# Side-chain recognition between a minibinder and Cas2

The target is the bacterial CRISPR-associated endoribonuclease Cas2.

Target sequence: MWMLVMFDLPVDTDENRKAANDFRHDLLDFGFERCQYSVYLRFCEGREQADTWTRRVQAVLPPGGKVYCLYFTDKQYEGIVRFERRQRRKKVKNPDQYQLF

Starting minibinder sequence: MSEEEEIDEIVKKIMEIMKDAIVVPVDPDDIIVETTKDVYVKDLDDDIIEFLVKFFFTILGLDPDDDSDFFEKLKKRLREKLKKRQ

Structure prediction before any mutation:
Amino acid sequence: MWMLVMFDLPVDTDENRKAANDFRHDLLDFGFERCQYSVYLRFCEGREQADTWTRRVQAVLPPGGKVYCLYFTDKQYEGIVRFERRQRRKKVKNPDQYQLF
Amino acid sequence: MSEEEEIDEIVKKIMEIMKDAIVVPVDPDDIIVETTKDVYVKDLDDDIIEFLVKFFFTILGLDPDDDSDFFEKLKKRLREKLKKRQ
């Protein structure tokens, strides 16, 4: 099972920028990998682990902004990787390695 | 492949993920009970639709600013499919 954290956080003040940075570092410490700036991905062994990480993410939420969690199966994840290889994109803007591993 | 066919394939993939997936807004004031029982796509607002499409753009190596027309078409089609699923 895969867990995706998506967010839009305020960065308009030094305090908000620090809070957003701390949240991103907390996600990395939790074992999430950055897909891109506001999209983080983690493997979970099952629903119970996903519930645990969801509660941990909630415990470190910065003030303000929007944070969402999405959960999907290993089969769904494999389908996304295969679909990506069809190369329908006009321009590739990949801030990091495009693969999620 | 035509643009409409590409949009349909992407929306189909998003719908496949959403079939067994739950999108949970994570808020410090909310009580999170269980991720697999709480929220279904029927209550999906425009913000969640936008994040889902942004996620797929990120995976495909696309930027919403560079392909804004395609991005908007995809959001519209996904919203239509989610309403029909009701």

All structures and binding effects described here are computed, and none has been measured.

## The aromatic face of helix 3

The first trial makes the substitution F56->K. Carrying it, the binder is predicted to attach less firmly than the starting design. F56, on the binder's third helix, rests against target I80, whereas the lysine variant has no reliably modelled position on the target. A charged group probably makes a poor partner for this hydrocarbon side chain.

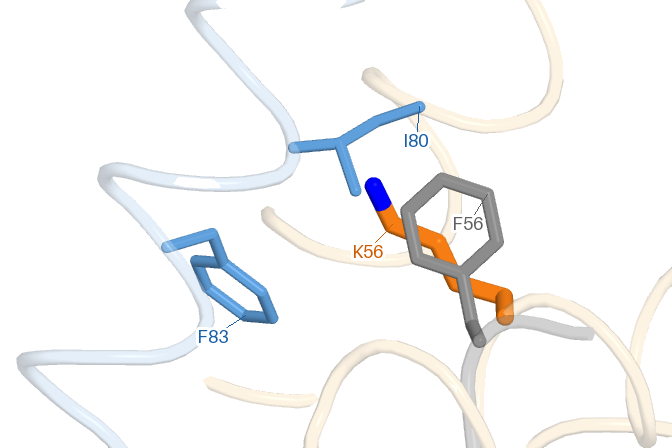
F56->K beside target I80 and F83, with the old side chain gray, the new one orange and target residues blue. These views use one predicted model apiece and draw its polar contacts as dashes; the description keeps to bonds found in a majority of the models.

According to the model, the neighboring substitution F55->E likely diminishes binding. The binder's ring lies against target L4 and F72, and with glutamate the complex becomes uncertain. Burying a carboxylate here would presumably strip it of water without supplying a polar partner, and the starting design stays.

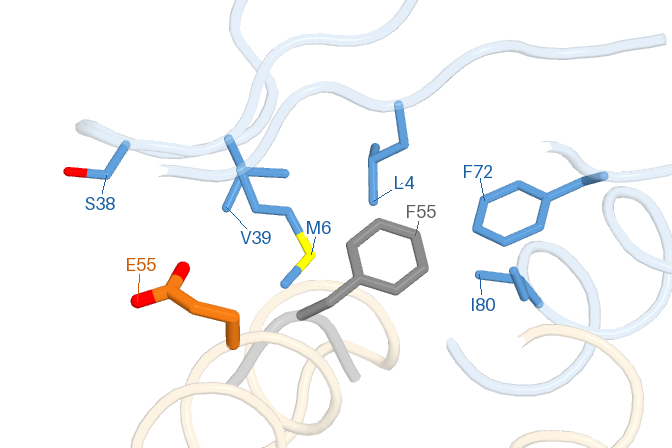
F55->E among target L4, M6, V39, F72 and I80.

## The paired strand

The P25->R variant is predicted to bind far more tightly than the starting design. Both side chains touch target Y68, and position 25 lies between binder V24 and V26, whose backbones hydrogen-bond to target C69 and V67. With arginine, binder V24 gains packing against target C69, and binder P28 gains a backbone hydrogen bond to target Q58, although some other packing is lost. Removing proline's constraint may let the strand settle better. This becomes the best design so far.

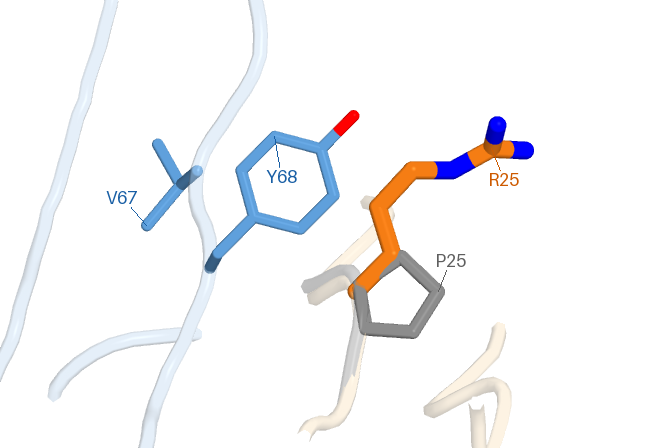
P25->R beside target V67 and Y68.

## The helical faces and the strand between them

Predicted affinity falls sharply when I48->Y and F55->V are combined. In the best design so far, binder I48 meets target Y68, while binder F55 spans target L4, C35, V39 and I80. The variant cannot be placed with confidence. Valine may leave the broad hydrophobic site underfilled, but its effect cannot be separated from that of the tyrosine.

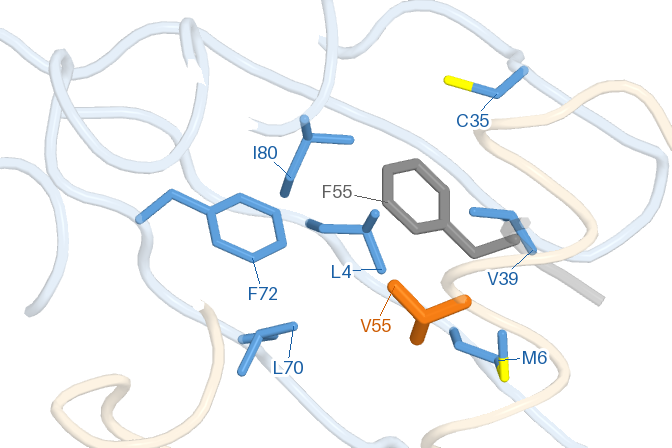
F55->V among target L4, C35, V39 and I80.

With I17->M and T58->M, the binder is expected to hold less firmly. In helix 1, M17 keeps the isoleucine's contacts with target Q76 and I80. In helix 3, M58 reaches target Q36 and F101 but gives up the threonine's hydrogen bond to the backbone of target C35. The wider packing may not repay that loss.

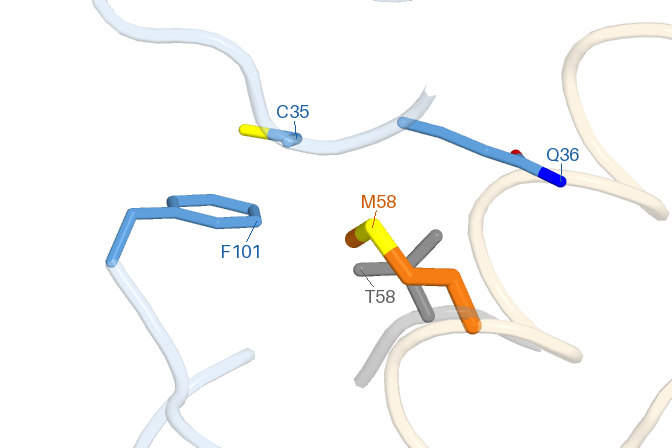
T58->M near target C35, Q36 and F101.

The model suggests that A21->K greatly weakens binding. This alanine, in the loop before the binder's first strand, only grazes target L70, Y71 and Q76, and the lysine variant yields no dependable complex. A lightly contacting position may still lack room for a long, charged side chain.

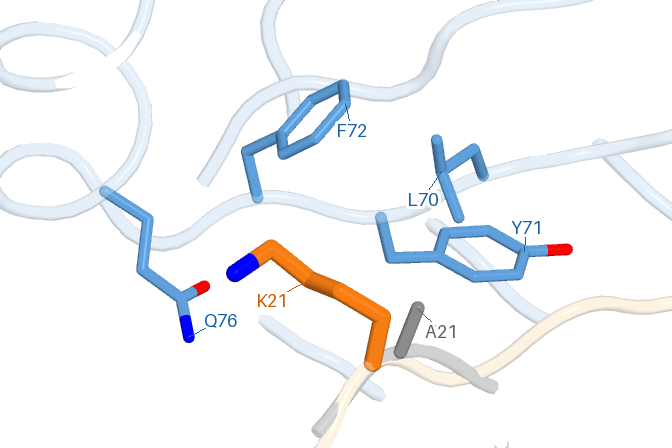
A21->K near target L70, Y71, F72 and Q76.

A variant with R25->M and I59->V is computed to bind less tightly than the best design so far. Binder M25 still meets target Y68, but the two nearby contacts that arrived with arginine disappear. In helix 3, the shorter V59 keeps target I80 and loses target E84. Either change could be responsible, and neither is kept.

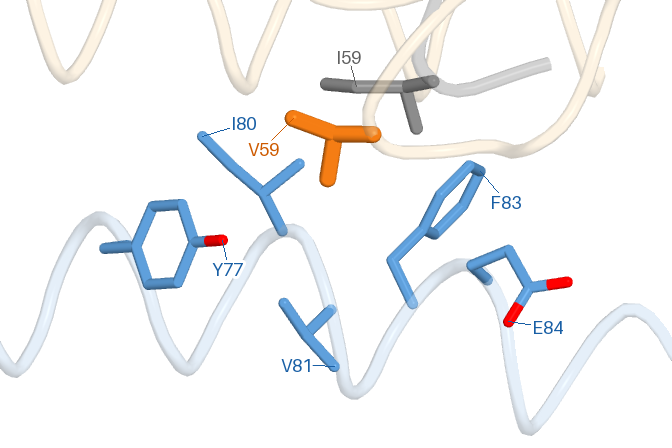
I59->V near target I80, F83 and E84.

Predicted affinity improves with K13->E, I48->F and F51->N together. In helix 1, E13 gives up the lysine's contacts with target G79, stays against target F83 and forms a salt bridge with target R86. In helix 3, F48 adds target M6 to its contact with target Y68. The smaller N51 keeps target M6 and exchanges target F7, D8 and Y68 for V39. Charge pairing and a relocated aromatic ring are both plausible contributors, and all three substitutions are carried forward.

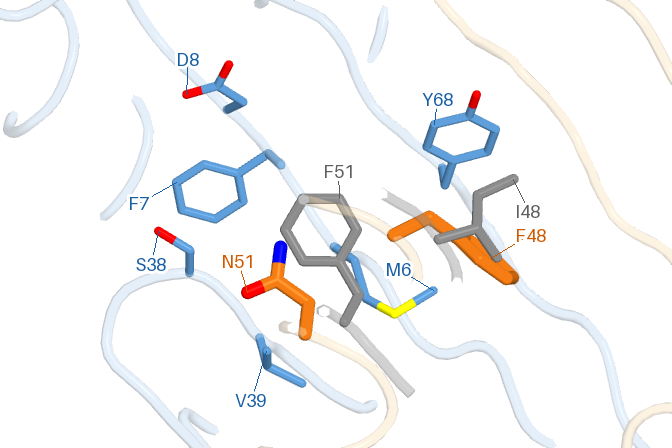
F51->N and I48->F among target M6, F7, D8, V39 and Y68.

Carrying I22->W, F48->L and L60->F, the binder is predicted to attach far less firmly. On the binder's strand, W22 preserves packing with target R47 and backbone pairing with target Y71. Binder L48 still touches target M6 and Y68, and binder F60 stays on target F83 while trading Q87 for E84. These largely conserved contacts do not explain so large a loss.

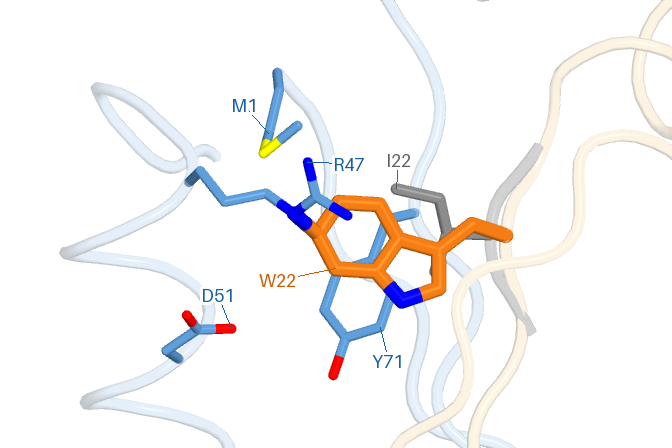
I22->W near target R47, D51 and Y71.

By the model's account, E13->D, L52->D and F56->M together greatly diminish binding. Binder D13 retains the salt bridge to target R86. In helix 3, however, L52 had brushed target L4, M6 and L70, and F56 had leaned on target F83. Neither replacement holds a steady contact, and the binder shifts on the target. A carboxylate facing a nonpolar patch and the loss of a ring are both possible causes.

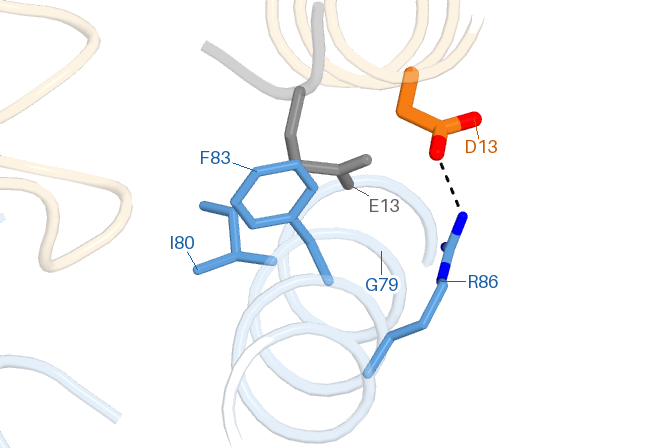
E13->D near target G79, F83 and R86.

The variant combining D20->P, N51->A and F55->Y is expected to bind much less tightly. Binder position 20 hardly reaches target Q76 in either form, though proline could disturb the end of helix 1. Binder A51 loses the asparagine's packing against target M6 and V39. Binder Y55 gains target M6 but leaves C35 and I80, perhaps because its hydroxyl fits the nonpolar site poorly. The trial does not separate these effects.

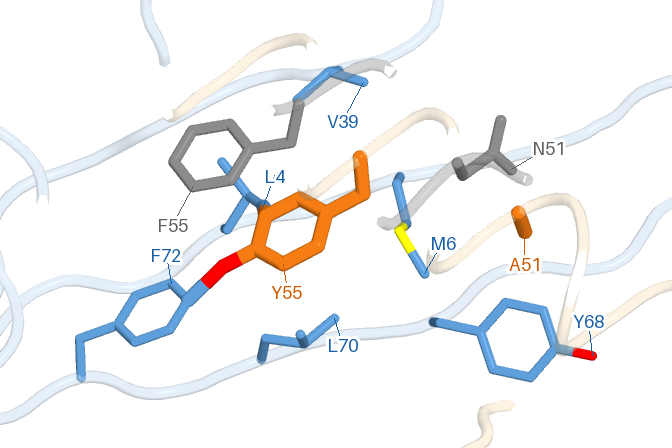
F55->Y and N51->A near target L4, M6, V39 and Y68, with the old binder laid onto the new pose.

## The loops and the strand's surroundings

Computed affinity declines with D45->Y. This aspartate, in the loop before the binder's third helix, forms a salt bridge with target K66 and touches target Y68. Tyrosine finds no lasting partner, which suggests that complementary charge matters more here than added surface.

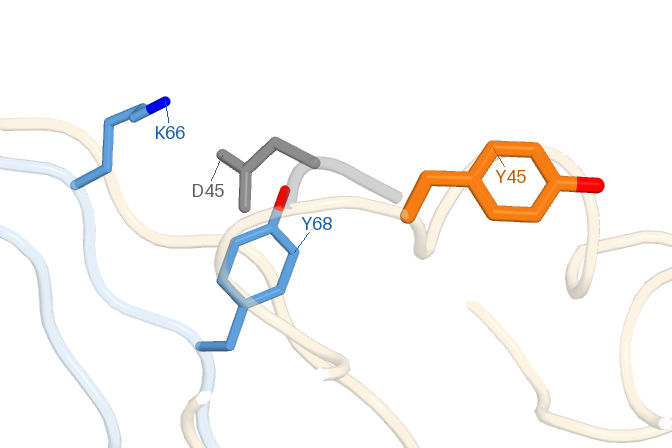
D45->Y beside target K66 and Y68.

With V26->L, K54->R and L60->V, the binder is predicted to grip less firmly. Binder L26 keeps its backbone pairing and additionally reaches target V57, L61 and C69. In helix 3, R54 stays against target Q36 but loses the backbone hydrogen bond to it, while V60 adds target E84 to its neighbors. Touching more of the target does not by itself make a better design.

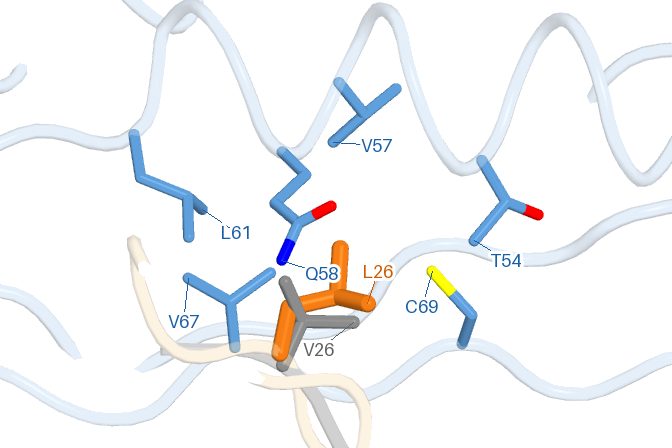
V26->L among target V57, Q58, L61, V67 and C69.

The model indicates that D27->E with D29->S likely weakens binding. At the end of the binder's first strand, position 27 keeps its backbone hydrogen bond to target Q58, and loop position 29 remains at the fringe of that same residue. The local contacts leave the decline unexplained.

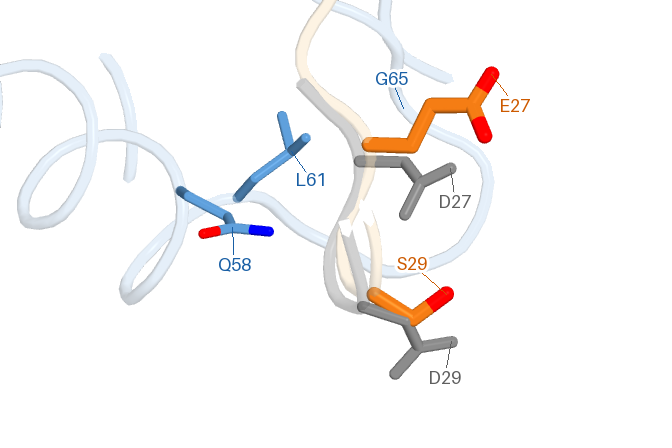
D27->E and D29->S near target Q58, L61 and G65.

A variant with D30->H, I31->E and N51->Y is modelled as binding far less tightly. In the binder's second strand, H30 adds packing against target Q58, but E31 loses the isoleucine's hold on target T54, R55 and Q58. Binder Y51 spreads over target M6, F7, D8 and Y68 and hydrogen-bonds to D8. The lost isoleucine packing may outweigh these gains, or a large ring at position 51 may itself be unfavorable.

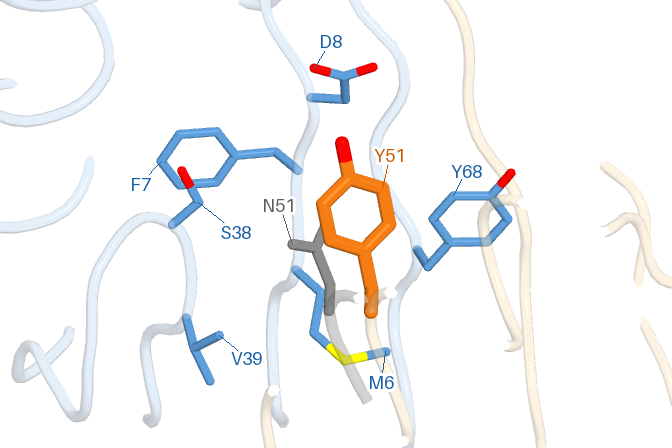
N51->Y among target M6, F7, D8 and Y68.

Predicted affinity drops with R25->F alone. Phenylalanine lies against target Y68, as proline, methionine and arginine all do at this binder position, so that contact cannot account for the preference. Arginine's charge or its flexible, water-compatible tip may help, although no salt bridge appears.

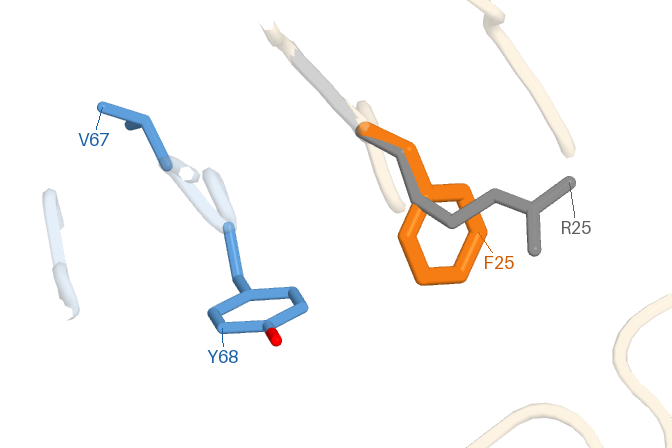
R25->F beside target V67 and Y68.

Carrying P28->M, the binder is expected to attach about as firmly as the best design so far. This loop residue exchanges contact with target L61 for contact with target P63, apparently an even trade of nonpolar surfaces. Proline is retained.

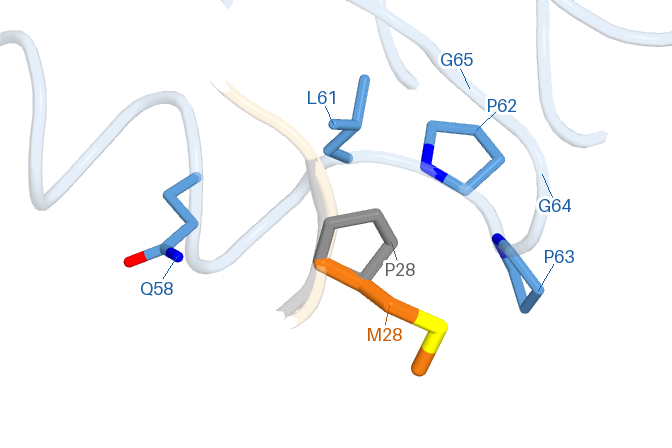
P28->M near target Q58, L61, P62 and P63.

## The helices against the target's sheet

In the model, N51->H likely reduces binding. The binder's histidine keeps target M6, leaves target V39, and hydrogen-bonds to target S38 and the backbone of target F7. Those bonds may not cover the cost of accommodating and desolvating a larger polar group.

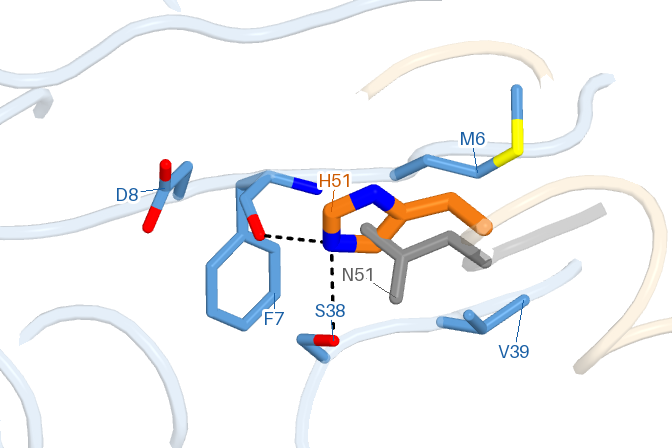
N51->H among target M6, F7, S38 and V39.

The variant with I17->F and K54->L is predicted to bind more tightly than the best design so far. In helix 1, F17 keeps the isoleucine's contacts, including target F72 and I80, and extends its packing to target L70 and Q76. In helix 3, L54 meets target Q36 just as the lysine did. Fuller coverage of a hydrophobic patch by the ring is a reasonable explanation, but neither substitution is tested alone. Both are kept.

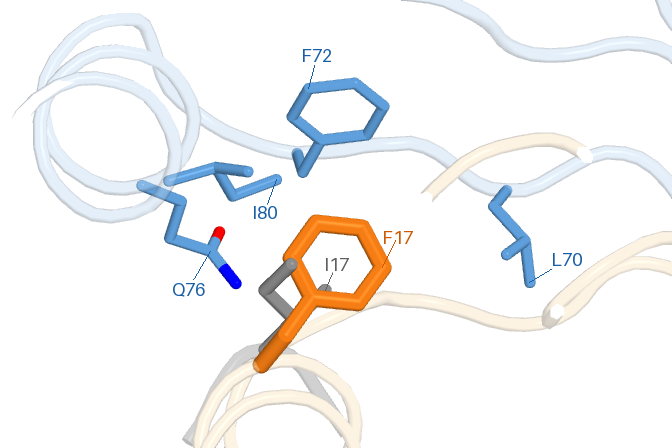
I17->F among target L70, F72, Q76 and I80.

## The whole interface

The best design overall carries K13->E, I17->F, P25->R, I48->F, F51->N and K54->L. It is predicted to bind far better than the starting design, and its interface is modelled with confidence.

Final sequence: MSEEEEIDEIVKEIMEFMKDAIVVRVDPDDIIVETTKDVYVKDLDDDFIENLVLFFFTILGLDPDDDSDFFEKLKKRLREKLKKRQ

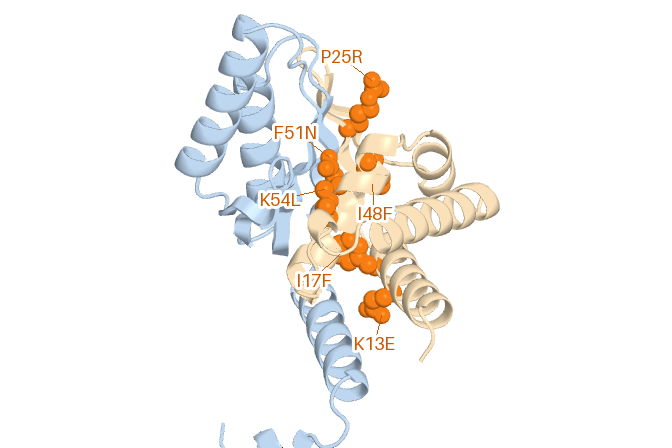
The final complex, with the target pale blue, the binder pale orange and side chains that differ from the start as orange spheres.

The predictions favor a binder that pairs a strand with the target's sheet, through backbone hydrogen bonds from binder I22, V24 and V26 to target Y71, C69 and V67. Within that strand, arginine is the preferred residue of those tried at position 25, and it gives the only gain traced to a single substitution. Nearby, the favored binder keeps a small residue at 21 and a branched hydrophobic one at 31, while position 28 accepts either proline or methionine.

The target's nonpolar surface is best covered by phenylalanines at binder positions 17, 48, 55 and 56, which between them reach target L4, M6, Y68, L70, F72 and I80. The favored polar residues are a compact asparagine at 51, a threonine at 58 for the backbone of target C35, and acids at 13 and 45 opposite target R86 and K66. Support for the choices at 13, 17, 31, 48 and 58 comes only from combined substitutions.

The predictions argue against charged replacements at binder positions 21, 55 and 56, proline within the paired strand, bulky rings at 51, and giving up an established salt bridge or hydrogen bond merely for a larger side chain.